Target, the sulfurtransferase complex subunit TusB from Acinetobacter: MLISTLFLIQSDYSSASTKLVQLQPLLQCSDSVVLMGDAVLHAQHDALQHVERLYVLDTDAALLTPQLPTHIQVISYAQFADICLAHTRCMSIK

Starting binder, a nanobody (VHH) of 114 residues: QVQLVESGGGLVQVGGSLRLSCVVSGSISGINSLGWYRQAPGKRREMVADIFKFGVTTYAGSVKGRFTISRDNAKKTSYLQMNNVKPEDTGVYYCRLEDDEEYWGQGTQVTVSS

This is the structural model for those sequences.
Amino acid sequence: MLISTLFLIQSDYSSASTKLVQLQPLLQCSDSVVLMGDAVLHAQHDALQHVERLYVLDTDAALLTPQLPTHIQVISYAQFADICLAHTRCMSIK
Amino acid sequence: QVQLVESGGGLVQVGGSLRLSCVVSGSISGINSLGWYRQAPGKRREMVADIFKFGVTTYAGSVKGRFTISRDNAKKTSYLQMNNVKPEDTGVYYCRLEDDEEYWGQGTQVTVSS
């Protein structure tokens, strides 16, 4: 049975880097990452380079520069809800 | 046995259009997502577009507004409509299906000529 995890990175800016490094070896191809709040400022973090499904909410995207990495997707809350339902589980990383 | 077969690739001029198809065959219990990924020589495979179980679509920033993913559940087929293509869209395009397992097609080559 495929286990697909949607990881919600809700850590503050100062702790998010450490959390991303700790998460990196646990990520699988079927997993996805959502950067939330101040964590979006880590969008270019090396630990995220292999994440194929990397999301930022449209309400948080205003905090970023106009040009995002090509693999980052900006999503609405409605899209976020449906994406959560498409994964086996969601895990908050604070 | 589940198989994914891509088709529709080929040579296309910059600014032109191309439509890719992915036909799913075999016994599947459901579809959590269908997606398109691409890989250029010497580069990492990247996500292009996903369509999820309830019809929500997501796109990589580099293709948003130019590409459209859709599906026909009766035909078990996913489509990627590629418009206003650019040289950086060149690569092998792979179809991906997730249900209780993950499946990949063998890929179809898209080459954008200037």

The site on TusB includes a helical face (Q79, D82, I83, L85, A86), strand residues Y55 and Q73, and loop residues such as L2, C29, E52 and R53. The nanobody's CDR2 lies against the helix and strands, while CDR1, CDR3 and the framework meet the loops. Numbering is sequential along each chain and follows no antibody scheme.

All structures and changes in binding here are computed predictions, unconfirmed by experiment. Each step makes a substitution in the reference, the best design so far, which is initially the starting binder.

Problem 1. In the binder's CDR2, Y59 hydrogen-bonds through its backbone to target Q73. What does Y59S do?

Solution. The predicted effect is neutral, and the reference stays. Serine keeps the backbone bond, which suggests that the ring matters little here.

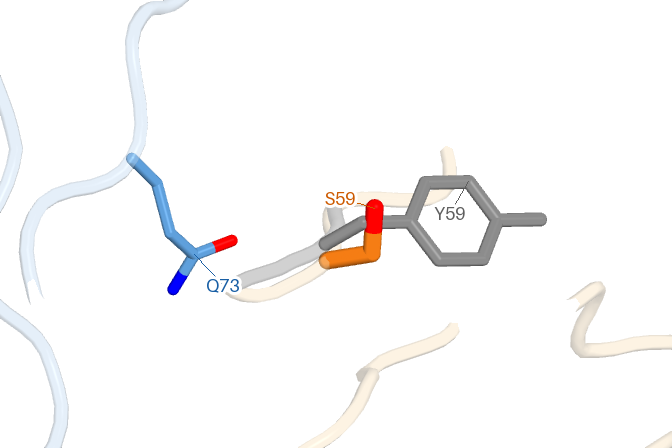
Y59S beside target Q73, with the old side chain in gray, the new one in orange and target residues in blue. The close-ups each come from a single predicted structure, whose polar contacts are dashed; the text goes by what most predictions agree on, which may be fewer bonds.

Problem 2. D100, in CDR3, forms a backbone-to-backbone hydrogen bond with target L2. How does D100Q compare?

Solution. It performs about equally in silico and is not kept. Glutamine preserves the bond to L2, so the negative charge appears dispensable.

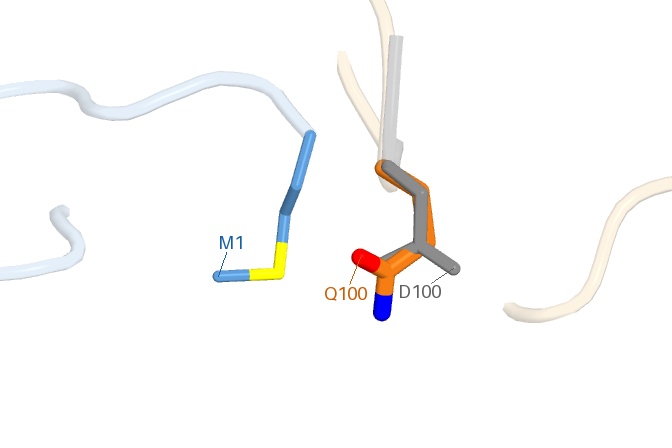
D100Q, shown with target M1.

Problem 3. The ring of binder F52, in CDR2, rests against target I83 and A86. What follows from F52E?

Solution. The predicted effect is negative, and phenylalanine stays. The variant cannot be placed reliably on the target, so its contacts are unknown. A carboxylate is probably a poor partner for this nonpolar patch, since burying it costs favorable interactions with water.

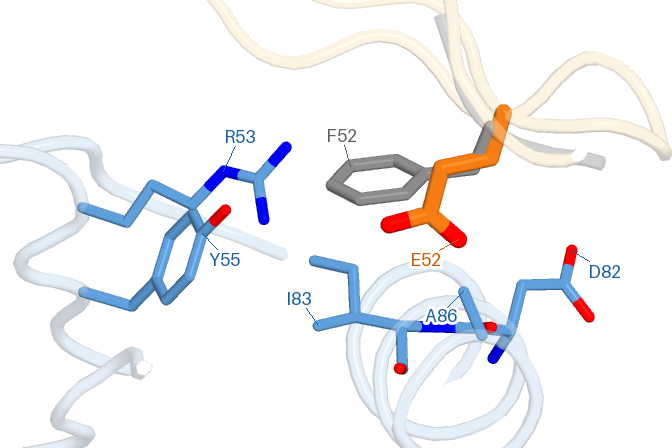
F52E laid onto the earlier design's pose, among target R53, Y55, D82, I83 and A86.

Problem 4. D99, in CDR3, only grazes target L2. What is expected of D99S?

Solution. It outperforms the reference in silico and replaces it. Serine also just brushes L2, while the hydrogen bonds from binder R44 to target H50 and binder Y59 to target Q73 disappear. The contacts do not explain the gain. Removing a charge from this acidic loop might help, but that is conjecture.

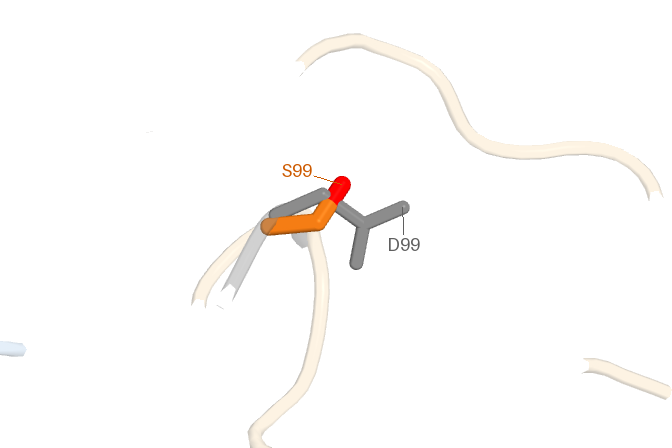
D99S, with no target residue close enough to be drawn.

Problem 5. With S99 in place, consider binder F52 and its contact with target I83 and A86. How does F52G fare?

Solution. The result is a large predicted loss, and the substitution is dropped. No dependable bound structure emerges. Glycine has no side chain to cover the patch and may also loosen CDR2.

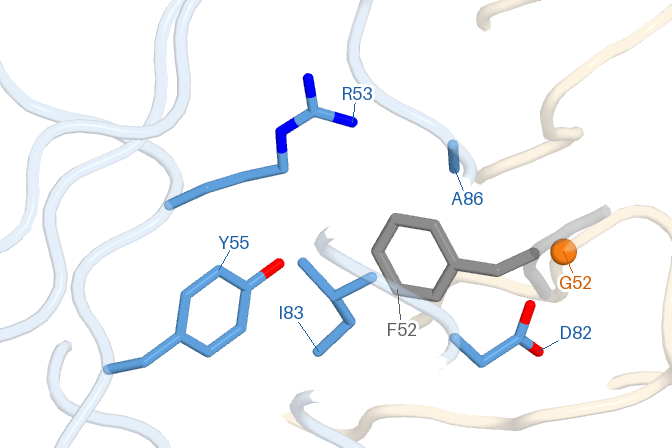
F52G laid onto the earlier design's pose, among target R53, Y55, D82, I83 and A86.

Problem 6. In the reference, CDR2 residue F54 lies against target D82 and L85 and hydrogen-bonds to D82 through its backbone. What does F54G do?

Solution. Predicted affinity is essentially unchanged, so F54 remains. Glycine makes no lasting contact, but binder D50 gains a salt bridge with target R53, and binder G61 a backbone bond with target I72. These may offset the missing ring.

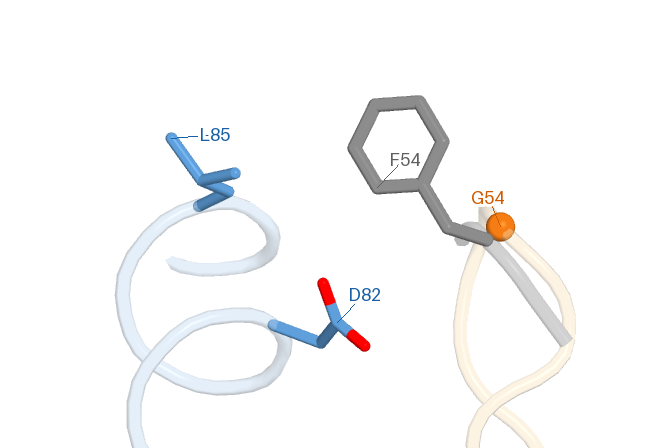
F54G beside target D82 and L85.

Problem 7. In the S99 reference, binder Y59 is only marginally in contact with target Q73. What does Y59S do in this setting?

Solution. There is no clear predicted gain or loss, and tyrosine stays. Serine restores the backbone bond to Q73, and binder R44 again meets target H50. Added contacts evidently need not improve a design.

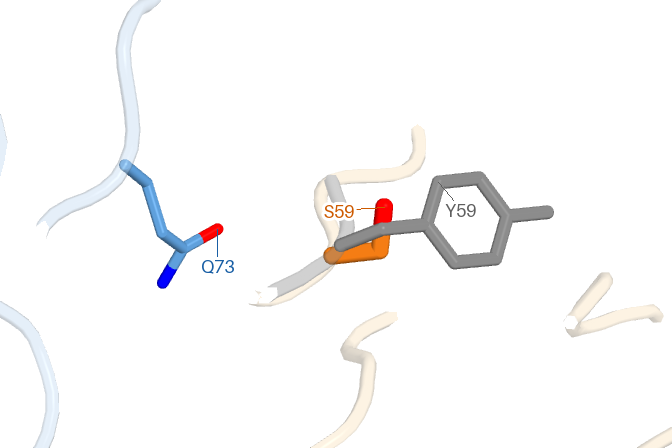
Y59S next to target Q73.

Problem 8. V56, in CDR2, sits against target Q79 and D82, with a backbone hydrogen bond to D82. What is the effect of V56T?

Solution. The substitution is expected to enhance affinity greatly, and the design carrying S99 and T56 becomes the reference. Threonine keeps valine's contacts, reaches target I83 and adds a side-chain hydrogen bond to D82. It probably succeeds by offering the carboxylate a hydroxyl while retaining valine's branched shape.

The framework contacts shift too. Binder Y37 moves from target E52 to C29, binder M47 leaves target Q73 for E52, and binder R45 loses its salt bridge with E52.

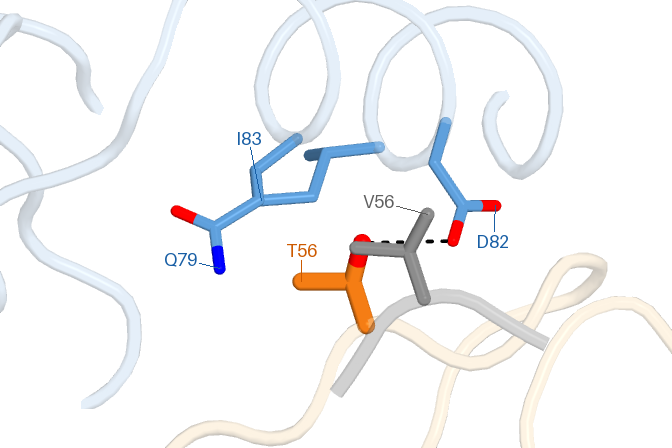
V56T among target Q79, D82 and I83.

Problem 9. Binder D50, in CDR2, forms a salt bridge with target R53. How does D50N compare?

Solution. The two designs are about level in silico, and aspartate is retained. Asparagine hardly reaches R53, and binder S33 and F52 lose their contacts with it, while binder Y37 gains a hydrogen bond to it. The arginine seems able to change partners at little cost.

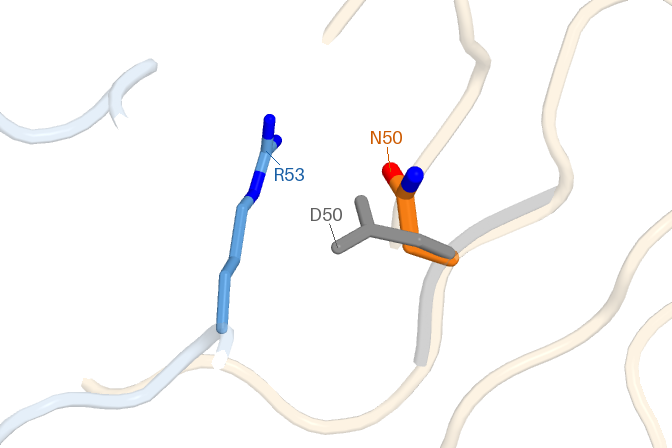
D50N beside target R53.

Problem 10. Binder F54 touches target D82 and L85 and has a backbone bond to D82. What follows from F54H?

Solution. The variant underperforms in silico and is set aside. Histidine adds a side-chain hydrogen bond to D82 but gives up L85. Backbone-mediated bonds from binder K53 to target D82 and binder K64 to target T70 also vanish. The new polar contact apparently fails to repay these losses.

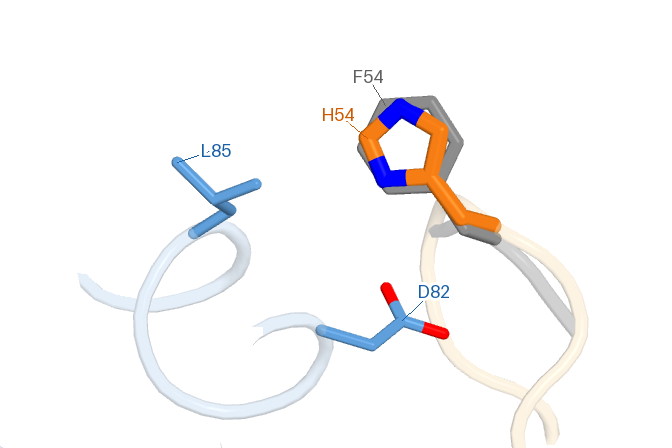
F54H with target D82 and L85.

Problem 11. E101, in CDR3, makes only glancing contact with target L2. What is expected of E101I?

Solution. It is expected to reduce affinity sharply, so glutamate stays. Isoleucine settles against target M1 and some contacts appear elsewhere, but binder S33 and F52 lose target R53, and binder K64 loses target T70. A hydrophobic residue here may pull the binder into a less favorable position, though the contacts do not readily explain so large a drop.

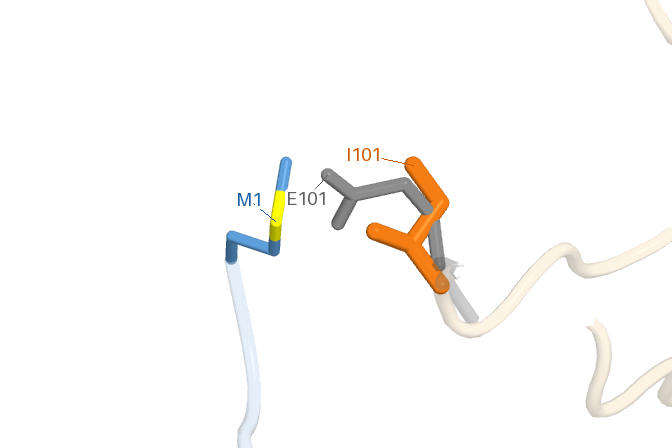
E101I near target M1, with the old binder laid onto the new pose.

Problem 12. Binder G55, in CDR2, hydrogen-bonds through its backbone to target D82. How does G55P fare?

Solution. The predicted effect is strongly negative, and the reference is unchanged. The modelled complex is too uncertain to show contacts. Proline lacks a backbone NH and restricts backbone angles, so it probably both removes a donor for D82 and distorts the turn.

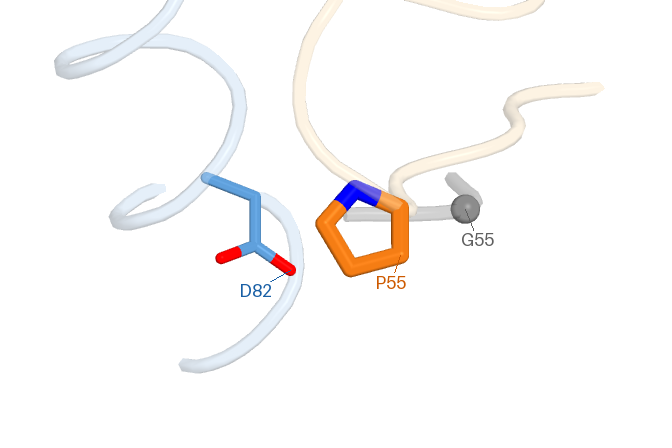
G55P beside target D82.

Problem 13. Binder F52 now contacts target R53 as well as I83 and A86. What does F52L do?

Solution. It brings a predicted loss and is not adopted. Leucine still reaches I83 and A86 and touches D82, but no longer meets R53. The backbone bonds from binder K53 to target D82 and binder Y59 to target Q73 are lost too. Hydrophobicity alone seems insufficient, perhaps because a flat ring can span both the arginine and the nonpolar patch.

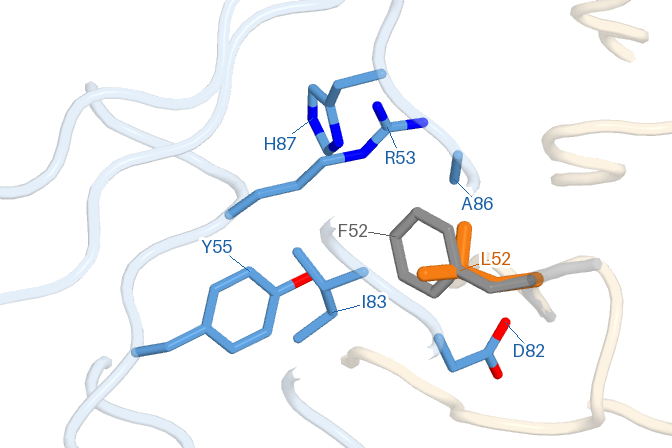
F52L among target R53, Y55, D82, I83, A86 and H87.

Problem 14. Binder T56 contacts target Q79, D82 and I83, bonding to D82 through both backbone and side chain. What is the effect of T56I?

Solution. The variant underperforms by a wide margin in silico, and threonine stays. Isoleucine keeps the backbone bond but loses the side-chain bond and the I83 contact, while the framework returns to its arrangement before step 8. Valine and isoleucine are both branched like threonine, so the comparison points to the hydroxyl as the likely advantage.

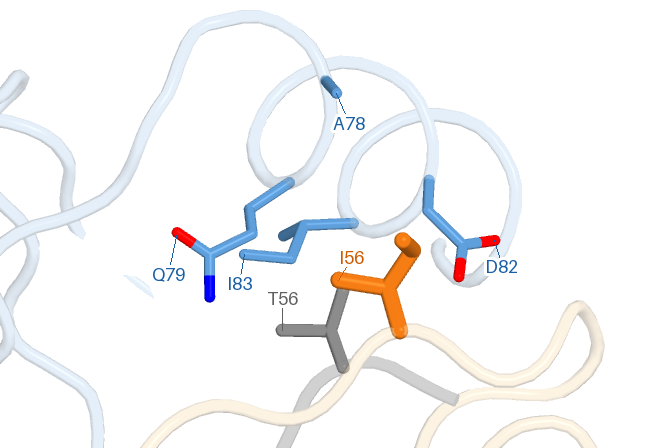
T56I among target A78, Q79, D82 and I83.

Problem 15. Binder G30, in CDR1, has no persistent contact with the target. What follows from G30S?

Solution. The predicted effect is negligible, and glycine is kept. Serine does not engage the target either, as expected for a position outside the interface.

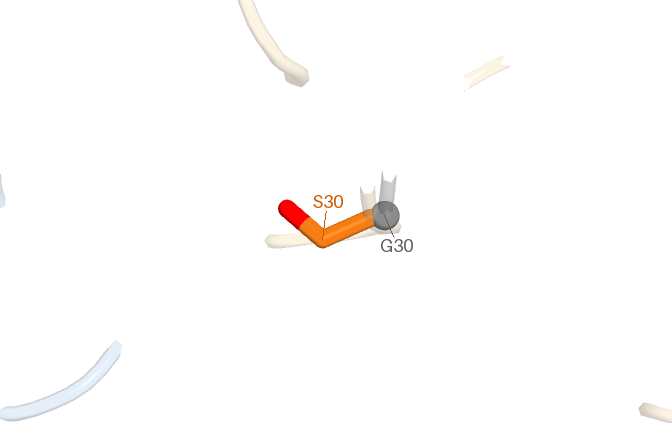
G30S, with no target residue near enough to be drawn.

Problem 16. Binder D100 still pairs its backbone with that of target L2. How does D100I compare?

Solution. Isoleucine is expected to reduce affinity and is not carried forward. The L2 bond survives, while binder S33 loses its bond to target R53. That bond also disappears in neutral step 9, so it is a weak explanation. Since glutamine is tolerated in the starting binder, this position may simply prefer a polar side chain.

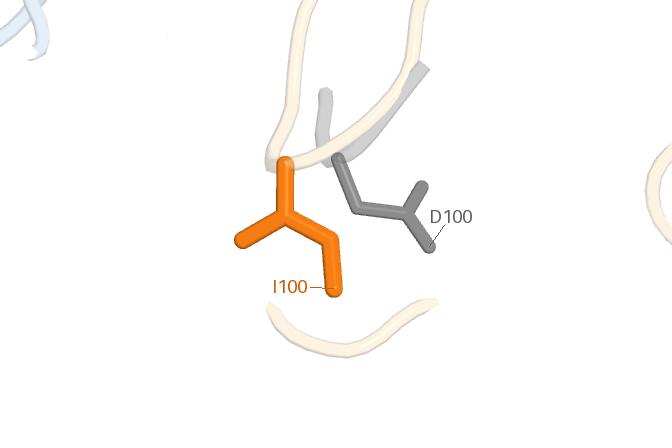
D100I, with no target residue close enough to be drawn.

Problem 17. What does F52I do at the binder position whose ring contacts target R53, I83 and A86?

Solution. The predicted loss is large, and F52 remains. Like leucine, isoleucine touches D82, I83 and A86 but misses R53, and binder K53 loses its backbone bond to D82. Branching close to the backbone may make it fit even less well than leucine.

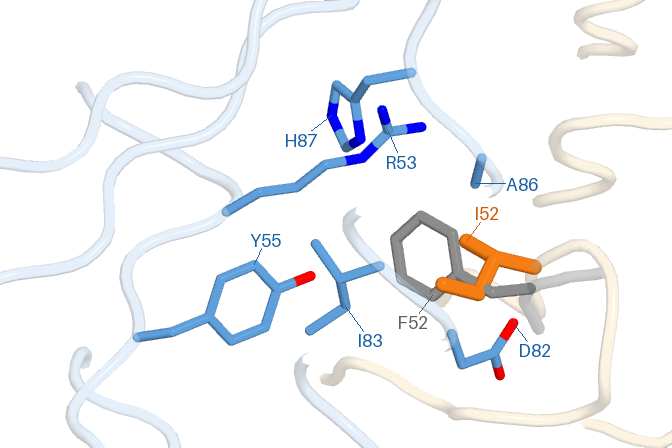
F52I among target R53, Y55, D82, I83, A86 and H87.

Problem 18. Binder F54 lies against target D82 and L85, with its backbone bonded to D82. What does F54G do with T56 present?

Solution. The predicted effect is negative, so the reference holds. Glycine scarcely contacts D82, and binder K53 and G55 lose their backbone bonds to it, although K53 now reaches target L85. The same substitution is neutral in step 6, which suggests that the ring matters more once it supports this fuller network around D82.

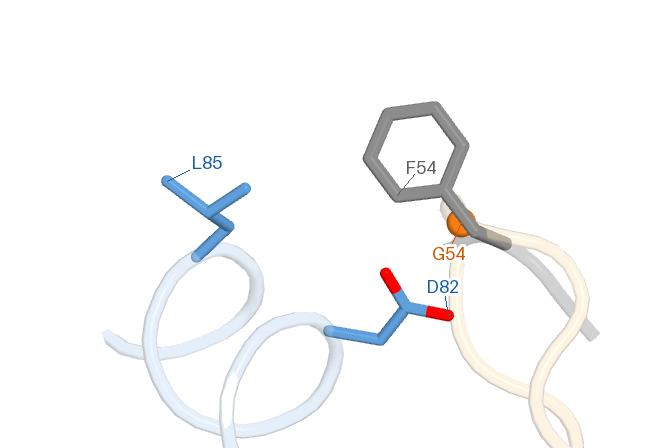
F54G next to target D82 and L85.

The best design overall carries V56T and D99S. It far outperforms the starting binder in silico, and its interface is modelled with confidence.

Final sequence: QVQLVESGGGLVQVGGSLRLSCVVSGSISGINSLGWYRQAPGKRREMVADIFKFGTTTYAGSVKGRFTISRDNAKKTSYLQMNNVKPEDTGVYYCRLESDEEYWGQGTQVTVSS

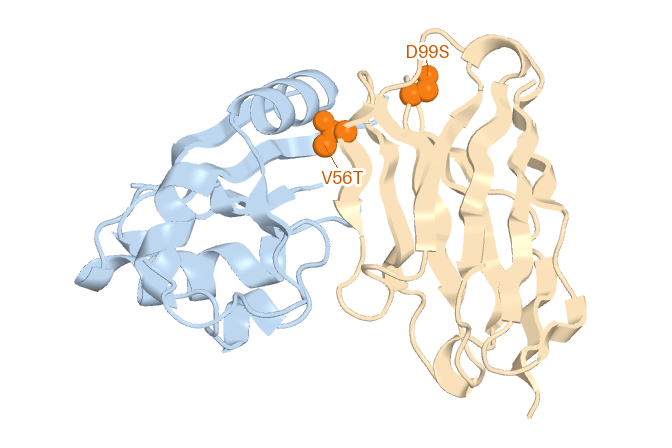
The whole final complex, with the target in pale blue, the binder in pale orange and the side chains that differ from the start as orange spheres.

The predictions favor a binder whose CDR2 closely follows the TusB helix. Target D82 is central, engaged by the backbone of binder residues 53 to 56 and the hydroxyl of T56. Position 56 does best with threonine, and position 55 does much better with glycine than proline. Position 52 favors phenylalanine across target R53, I83 and A86, with acidic, aliphatic and glycine replacements all faring worse. With T56 present, position 54 also favors phenylalanine, resting on target L85.

Around this core, binder D50 and E98 form salt bridges with target R53, although the charge at 50 appears optional, and the tested changes at binder positions 30 and 59 matter little. In CDR3, where the backbone of residue 100 bonds to target L2, the predictions favor serine over aspartate at 99 and polar side chains at 100 and 101. They argue against isoleucine at either of those two positions, and against changes that disturb the CDR2 turn around target D82.